# Fitting a nanobody to ribonuclease P protein

Let's begin with a threonine. It sits on a helix of our target, the protein component of ribonuclease P from Mycoplasmatota, and every binding loop of our starting nanobody reaches it. All structures here are computed, and each verdict on binding comes from a prediction about the interface rather than a measurement.

The target: MKKKFRLTERKVFASITKSKKKVFSQKYLIHFQENSLPHIRIAIITNKVNFKSAVVRNKIKRQVRTFFDCIQNKNHSLDLLLIINTAFLTGQYDANKKDFLNLINKVINFNKFKKGN

The starting nanobody, numbered sequentially rather than by an antibody scheme: QVQLVESGGGLVQPGGSLRLSCAASRSLSSFYLVGWYRQAPGKERESVASHFVGFSPDYADSVKGRFTISRDNAKNTVYLQMNSLKPEDTAVYYCTTRSFLTGDRSWGQGTQVTVSS

Structure prediction before any mutation:
């Protein structure tokens, strides 16, 4: 995952958490908002409460960064805050990847579903 | 499902201090975000302090250096220590959380803080 796709600004975290825009599964929670960039940025959050080992937290982040690289079109002006839940640990690689990409598609297409609700 | 109960509000003179408490009906480990908002008469509800798990607390500019958010995990309680209180701090103060699993936001009923000579 290239450095330009990394979301690190604390003010942006605060702003995203005020947004009502979210999607989730058993493995992932994504809060998101529009940005002013020509591409996605993502912050990957592995909390110390649910994942006490730093080795485990770093392994999860590396795996999810690999899933991010599989996104076909990253040219969306969106900031994503991705929170990993413990159900990730019991999933196989391909299942975790498919779930991630499905949620990303829901985020990218969010405006298409906006009218239906 | 999550109940939040604020206490510790009251009438205080300018320059005084108060400590607000927020008792949660669930373990604080259920939340990736805890925080305090306030709403003055005729104004919009605004963020005062927030604590995103794994990061330093974030504060509104108007309260930096005077207010401190903290927590006691054993008591499932979030605190707001308010020092050097000013008349413009007069508001109803609300505790808020966001859930790890769904991202749902919960609010308390609020506690009144009045700073008046």
């Amino acid at each position: 995952m290239k450095k330009k796709f990394r979301l690190t600004e604390r003010k942006v975290f605060a702003s995203i958490t005020k947004s009502k825009k979210k999607v989730f599964s058993q493995k992932y929670l994504i809060h998101f908002q529009e940005n002013s960039l020509p591409h996605i940025r993502i912050a990957i959050i592995t909390n110390k409460v649910n994942f006490k080992s730093a080795v485990v937290r770093n392994k999860i982040k590396r795996q999810v960064r690999t899933f991010f690289d599989c996104i076909q079109n990253k040219n969306h002006s969106l900031d994503l805050l991705l929170i990993i839940n413990t159900a990730f640990l019991t999933g196989q690689y391909d299942a975790n990847k498919k779930d991630f990409l499905n949620l990303i598609n829901k985020v990218i297409n969010f405006n298409k579903f906006k009218k239906g609700n | 499902q999550v109940q939040l109960v604020e206490s510790g509000g009251g009438l205080v003179q300018p320059g005084g201090s108060l400590r607000l408490s927020c008792a949660a009906s669930r373990s604080l480990s259920s939340f990736y975000l805890v925080g305090w908002y306030r709403q003055a008469p005729g104004k919009e509800r605004e963020s005062v302090a927030s604590h995103f798990v794994g990061f330093s607390p974030d504060y509104a500019d108007s309260v930096k250096g005077r207010f401190t958010i903290s927590r006691d995990n054993a008591k499932n309680t979030v605190y707001l220590q308010m020092n050097s209180l000013k008349p413009e701090d007069t508001a109803v103060y609300y505790c808020t959380t966001r859930s790890f699993l769904t991202g749902d936001r919960s609010w308390g009923q609020g506690t009144q803080v009045t700073v008046s000579s």

That threonine is target T17. Beside its helix lie strands carrying F24, L29, H31, I45, L81 and I83, and a loop carrying N47, K48 and V49. We make each variant by swapping residues in the best design so far, the template, and compare it with that template.

## CDR3 and the target's strands

We start in CDR3 with R98H, F100L and G103P. Predicted affinity is far lower. In the template, binder R98 hydrogen-bonds to the backbone of target T17 and S19, binder F100 rests against target N47 and I83, and binder G103 only skims the surface.

The variant cannot be placed reliably, so we have no new contacts to inspect. Histidine may lack arginine's reach, and proline may constrain the loop, but we cannot separate their effects.

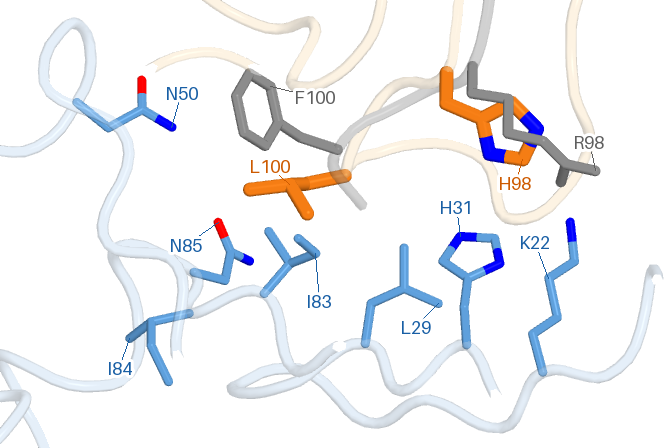
F100L and R98H, with old side chains gray, new ones orange, and target residues including H31, I83 and N85 blue. Only one of the repeated predictions is pictured each time, with dashes for its possible hydrogen bonds; the text goes by what most predictions agree on, which may be fewer bonds.

Take R98N with G103L. Predicted binding is again greatly reduced, and the binder's position is uncertain. Asparagine is probably too short to make arginine's bonds to the target backbone, while leucine adds bulk where glycine grazes target K22, L29 and H31. Both variants so far change these two positions together, so either could be responsible.

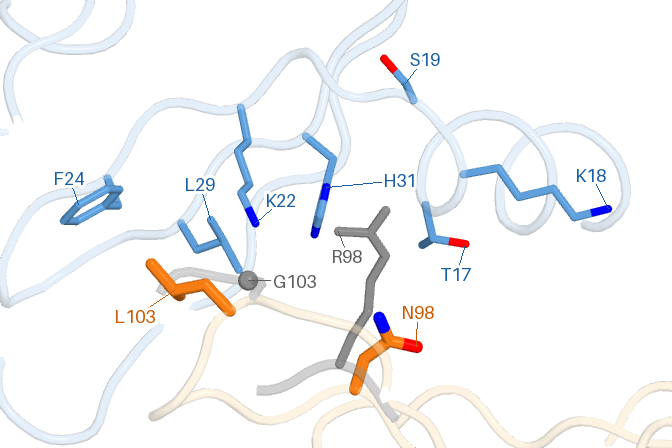
G103L and R98N near target T17, S19, K22, L29 and H31.

Now combine Y32M in CDR1 with F100I and G103D in CDR3. The result is a much lower predicted affinity. Binder Y32 normally lies against target T17, L29, H31 and I83, and hydrogen-bonds to H31, joining helix to strands. Methionine offers neither its ring nor its hydroxyl. That is a plausible cost, though we have no trustworthy structure and the CDR3 swaps may contribute.

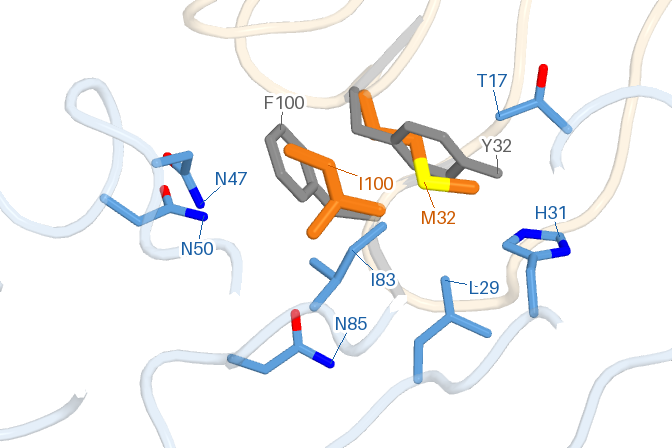
Y32M and F100I, laid onto the template's pose, with target T17, L29, H31, N47 and I83.

## CDR1, CDR2 and the helix

Our next variant carries S29Y and L33H in CDR1, plus F52M in CDR2. Predicted binding is sharply reduced. In the template, binder S29 touches target V49, binder L33 touches target T17, and binder F52 spans target T17, I45 and L81. No dependable arrangement emerges afterward. A bulky tyrosine or a more polar histidine might fit poorly, but no single swap can be blamed.

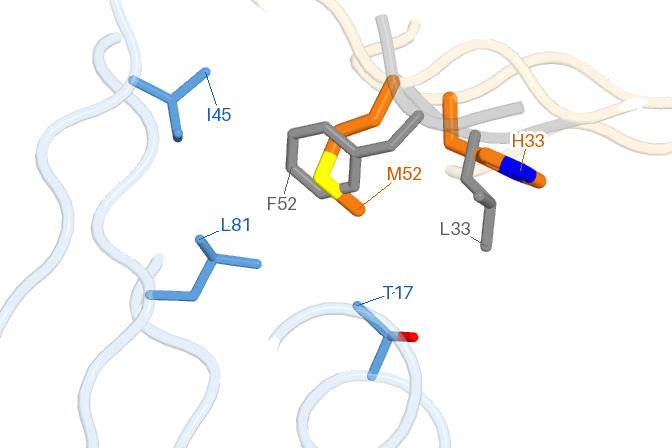
F52M and L33H beside target T17, I45 and L81.

What about F52W alone? Predicted affinity is lower. Tryptophan keeps the aromatic character, yet the model no longer settles on a placement. I would infer that the space between target T17, I45 and L81 does not easily take the larger ring system.

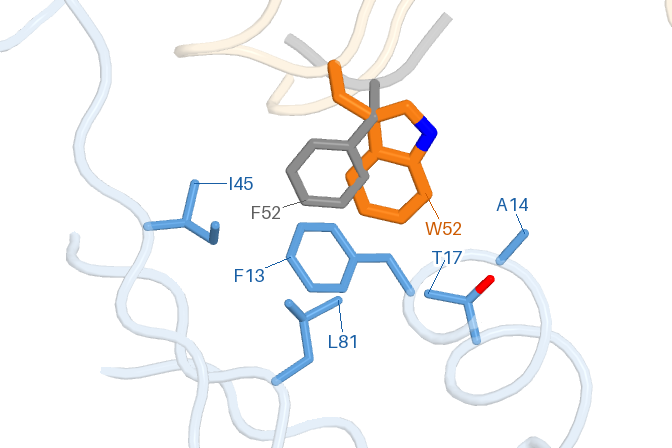
F52W among target F13, A14, T17, I45 and L81.

Staying in CDR2, we have F55L with D58H, and predicted binding is reduced. Binder F55 sits against the hydrophobic target residues F13 and I45, whereas binder D58 hardly reaches target A14. Leucine may cover that patch less well, or losing a negative charge may matter near so basic a target. Without a reliable structure, both remain guesses.

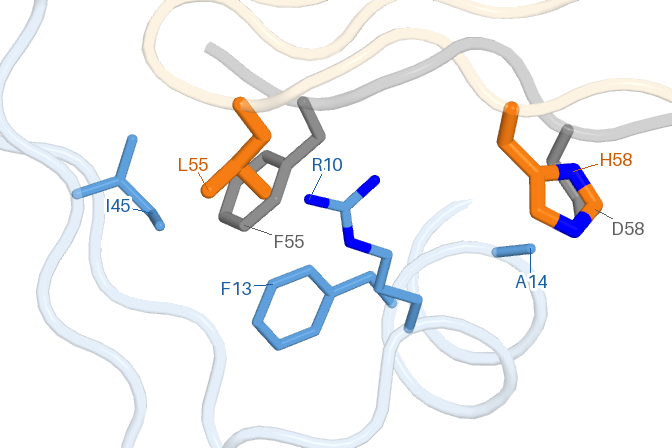
F55L and D58H with target R10, F13, A14 and I45.

## Around the target's N47 loop

Next comes G54D, also in CDR2. Predicted affinity is higher. Glycine makes no steady contact, but aspartate lies against target N47 and K48 and hydrogen-bonds to the K48 backbone. Elsewhere, binder R98 loses its packing against target T17.

You might expect a salt bridge between aspartate and lysine, but the modelled bond is to the main chain. Carboxylates are good partners for backbone NH groups, and this new hold on the loop probably explains the gain. G54D joins the template.

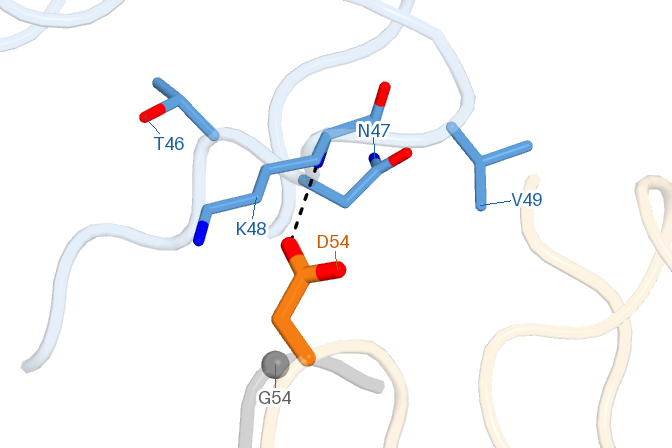
G54D beside target T46, N47, K48 and V49.

On that template we try Y32L, V53L and D104E, one swap in each CDR. Predicted binding is heavily reduced, and the new contacts cannot be read with confidence. Leucine cannot make the hydrogen bond from binder Y32 to target H31. The other swaps look mild, but they lengthen side chains already in contact: binder V53 touches target N47, and binder D104 forms a salt bridge with target K22. Similar chemistry need not preserve the geometry.

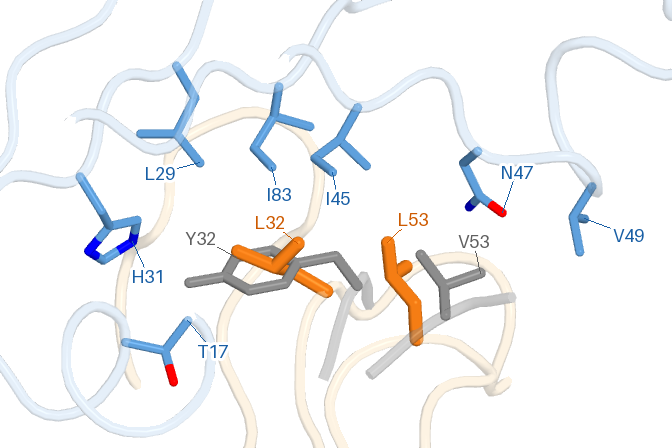
Y32L and V53L with target T17, L29, H31, N47 and I83.

With D58N in CDR2, predicted binding is essentially unchanged. Aspartate brushes target A14, and asparagine brushes target R10 and A14. The charge at this peripheral position seems to matter little in this template, and we keep D58.

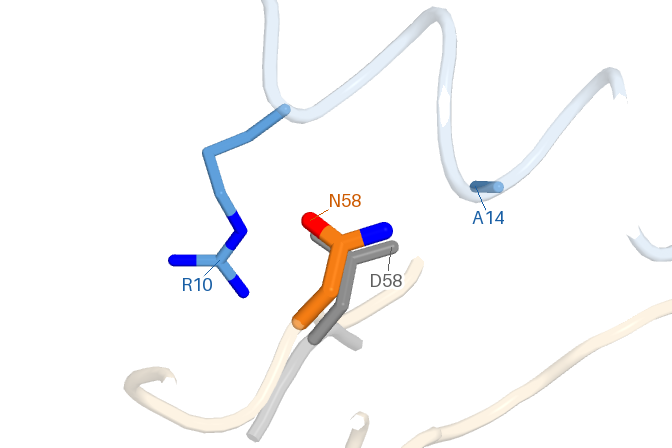
D58N near target R10 and A14.

Consider F52I in CDR2 together with F100M in CDR3. Predicted binding is improved. Isoleucine keeps the contact with target T17 and trades target I45 and L81 for F13. Methionine keeps the packing against target N47 and I83, though a backbone hydrogen bond to target N85 disappears. Elsewhere, binder L33 picks up packing against target T17, while binder Y32 and F55 lose theirs against target H31 and R10, respectively.

Neither position, then, requires an aromatic ring. The aliphatic side chains may fit more comfortably, but we cannot say which swap drives the gain. Both go forward.

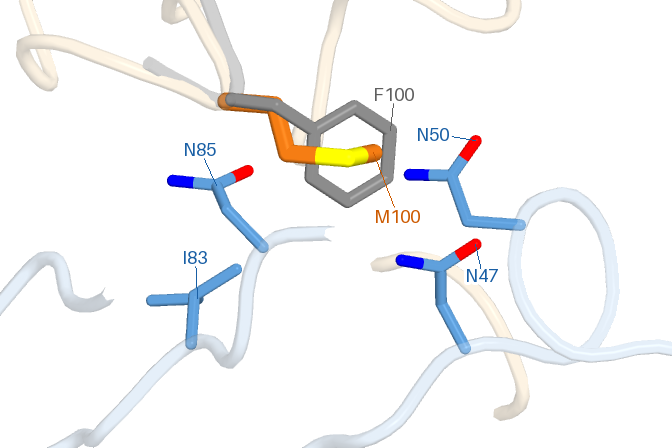
F100M beside target N47, N50, I83 and N85.

## Around target K22 and F24

Now we make S29G and L33I in CDR1, with T102L in CDR3. Predicted affinity is far lower. Locally, little seems amiss: glycine gives up target V49 but makes backbone hydrogen bonds to target N47 and N50, and isoleucine still touches target T17. Leucine keeps both the backbone bond to target K22 and the packing against target F24.

Look farther out, though. Binder D104 loses its salt bridge to target K22, and binder R98 now lies near that lysine, positive beside positive. Binder Y32 also loses target T17. These changes plausibly outweigh the new bonds, including one regained from the binder M100 backbone to target N85.

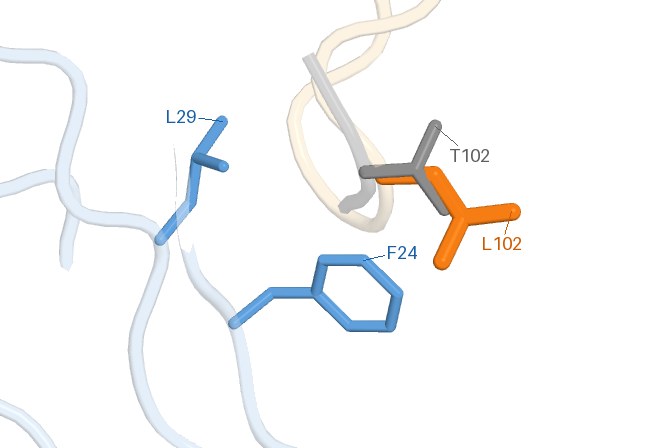
T102L with target F24 and L29.

The single CDR3 swap S99N leaves predicted affinity about the same. Serine and asparagine each make only glancing contact with target L29, so the amide apparently finds nothing useful to do. The template retains serine.

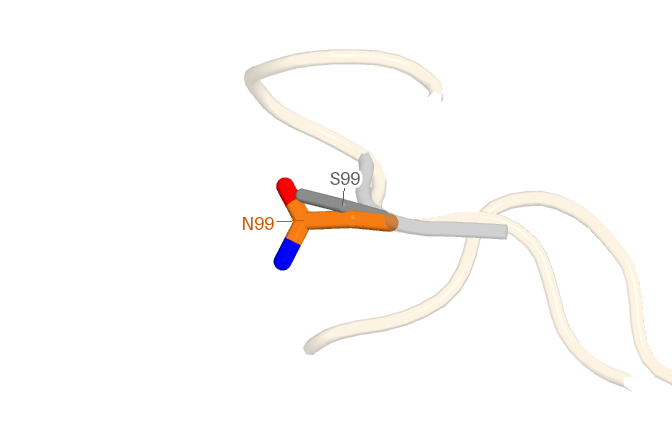
S99N, with no target residue close enough to be drawn.

## Across the helix and strands

Back in CDR2, we pair I52L with D54G. Predicted binding is reduced. Leucine keeps target F13 but loses T17, and glycine gives up aspartate's packing and hydrogen bonds at target N47 and K48. Binder Y32 and F55 regain packing against target H31 and R10, evidently without compensating. This agrees with the earlier benefit of G54D, although the leucine may share the cost.

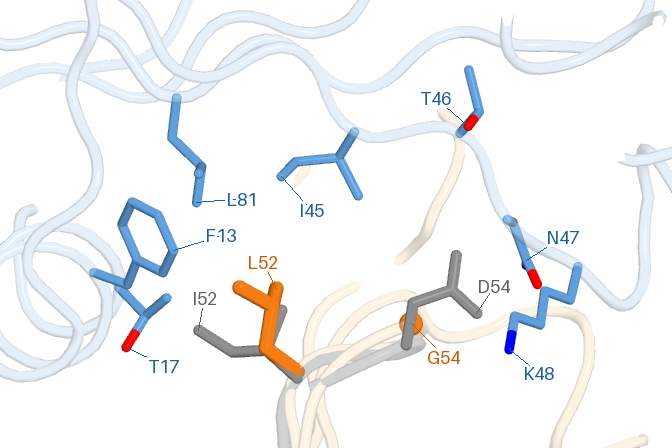
I52L and D54G with target F13, T17, N47 and K48.

Here is Y32D in CDR1, with F55N and S56L in CDR2. Predicted affinity comes out much lower, with no credible placement. Binder Y32 and F55 cover hydrophobic target residues including L29, I83, F13 and I45, and short polar side chains are probably poor substitutes. Leucine also adds bulk where binder S56 meets target R10.

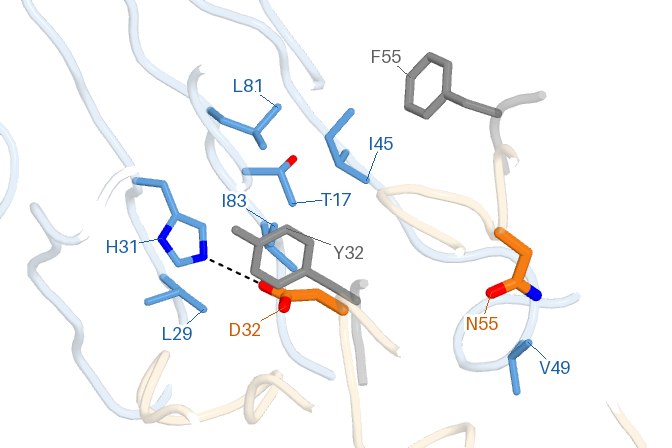
Y32D and F55N among target T17, L29, H31, I45, L81 and I83.

Then we combine D58N in CDR2 with M100W and R105G in CDR3. Predicted binding is greatly reduced, and the complex is too uncertain to interpret. D58N alone is neutral on an earlier template, so suspicion falls on the others. Tryptophan may crowd target N47 and I83, and glycine removes the arginine side chain that bonds to the target T17 backbone.

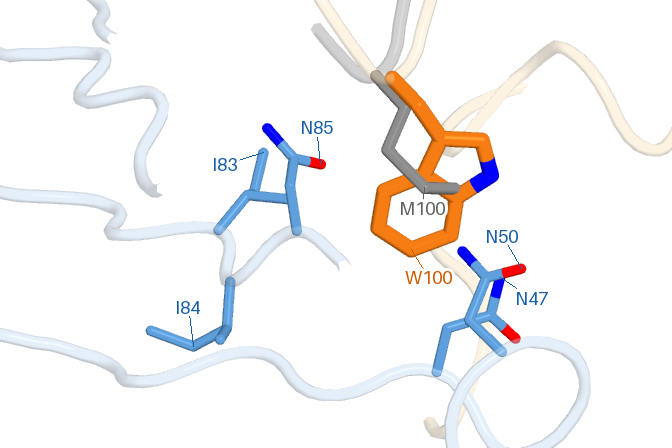
M100W near target N47, N50, I83 and N85.

Now take S30D in CDR1, F55K in CDR2 and L101R in CDR3. Predicted affinity is higher. Binder position 30 has no steady contact before or after. Lysine lies against target F13 and I45 as phenylalanine does, presumably using the hydrocarbon part of its long side chain. Arginine replaces leucine's packing against target N85 with faint contacts to target F24, S25, L29 and N85, while the binder M100 backbone regains its bond to N85.

These contacts do not clearly explain the improvement. All three swaps enter the template.

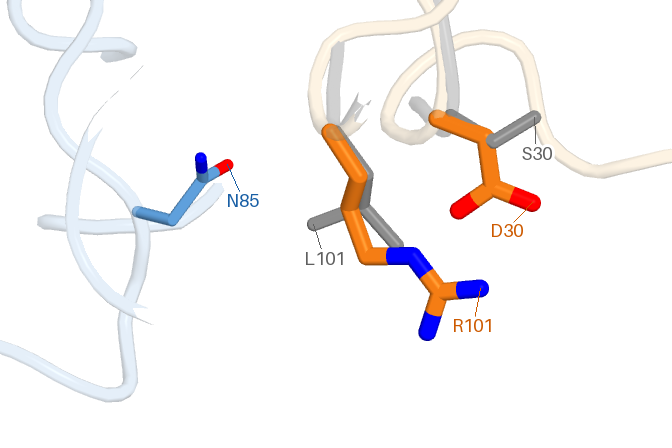
L101R and S30D with target N85.

## The whole interface

That template is our best design, with predicted binding far improved over the start. It carries S30D, F52I, G54D, F55K, F100M and L101R. In its model, binder D58 also forms a salt bridge with target K11, although the like-charged binder K64 lies near that lysine.

Its sequence: QVQLVESGGGLVQPGGSLRLSCAASRSLSDFYLVGWYRQAPGKERESVASHIVDKSPDYADSVKGRFTISRDNAKNTVYLQMNSLKPEDTAVYYCTTRSMRTGDRSWGQGTQVTVSS

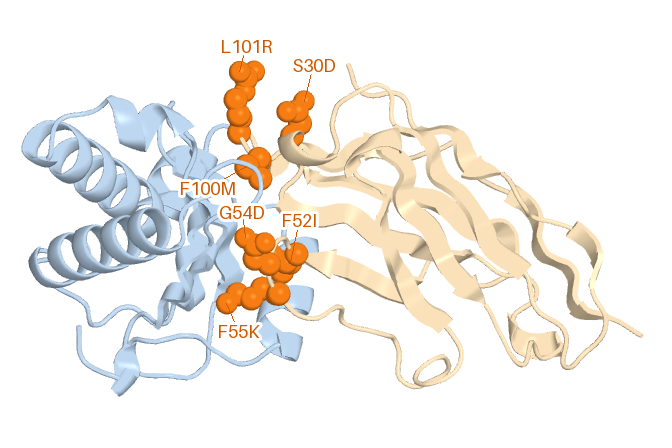
The final complex, with the target pale blue, the binder pale orange, and side chains that differ from the start as orange spheres.

So what does this target want? The predictions favor keeping binder Y32 across the helix and strands, binder R98 and R105 reaching the backbone around target T17, and binder D104 paired with target K22. They also favor leaving glycine at binder 103. Those preferences rest on modelled contacts and combined swaps, so their individual weights are unknown.

The clearest predicted gain comes from aspartate at binder 54, bonding to the backbone of target K48. Isoleucine at binder 52 and methionine at 100 are favored as a pair, supplying moderately sized hydrophobic side chains. Binder 55 appears to need enough nonpolar reach to cover target F13 and I45, which phenylalanine and lysine both provide.

The predictions argue against tryptophan at binder 52 and, less directly, at 100, against short polar residues at 32 and 55, and against changes that leave target K22 facing a positive charge without its acidic partner.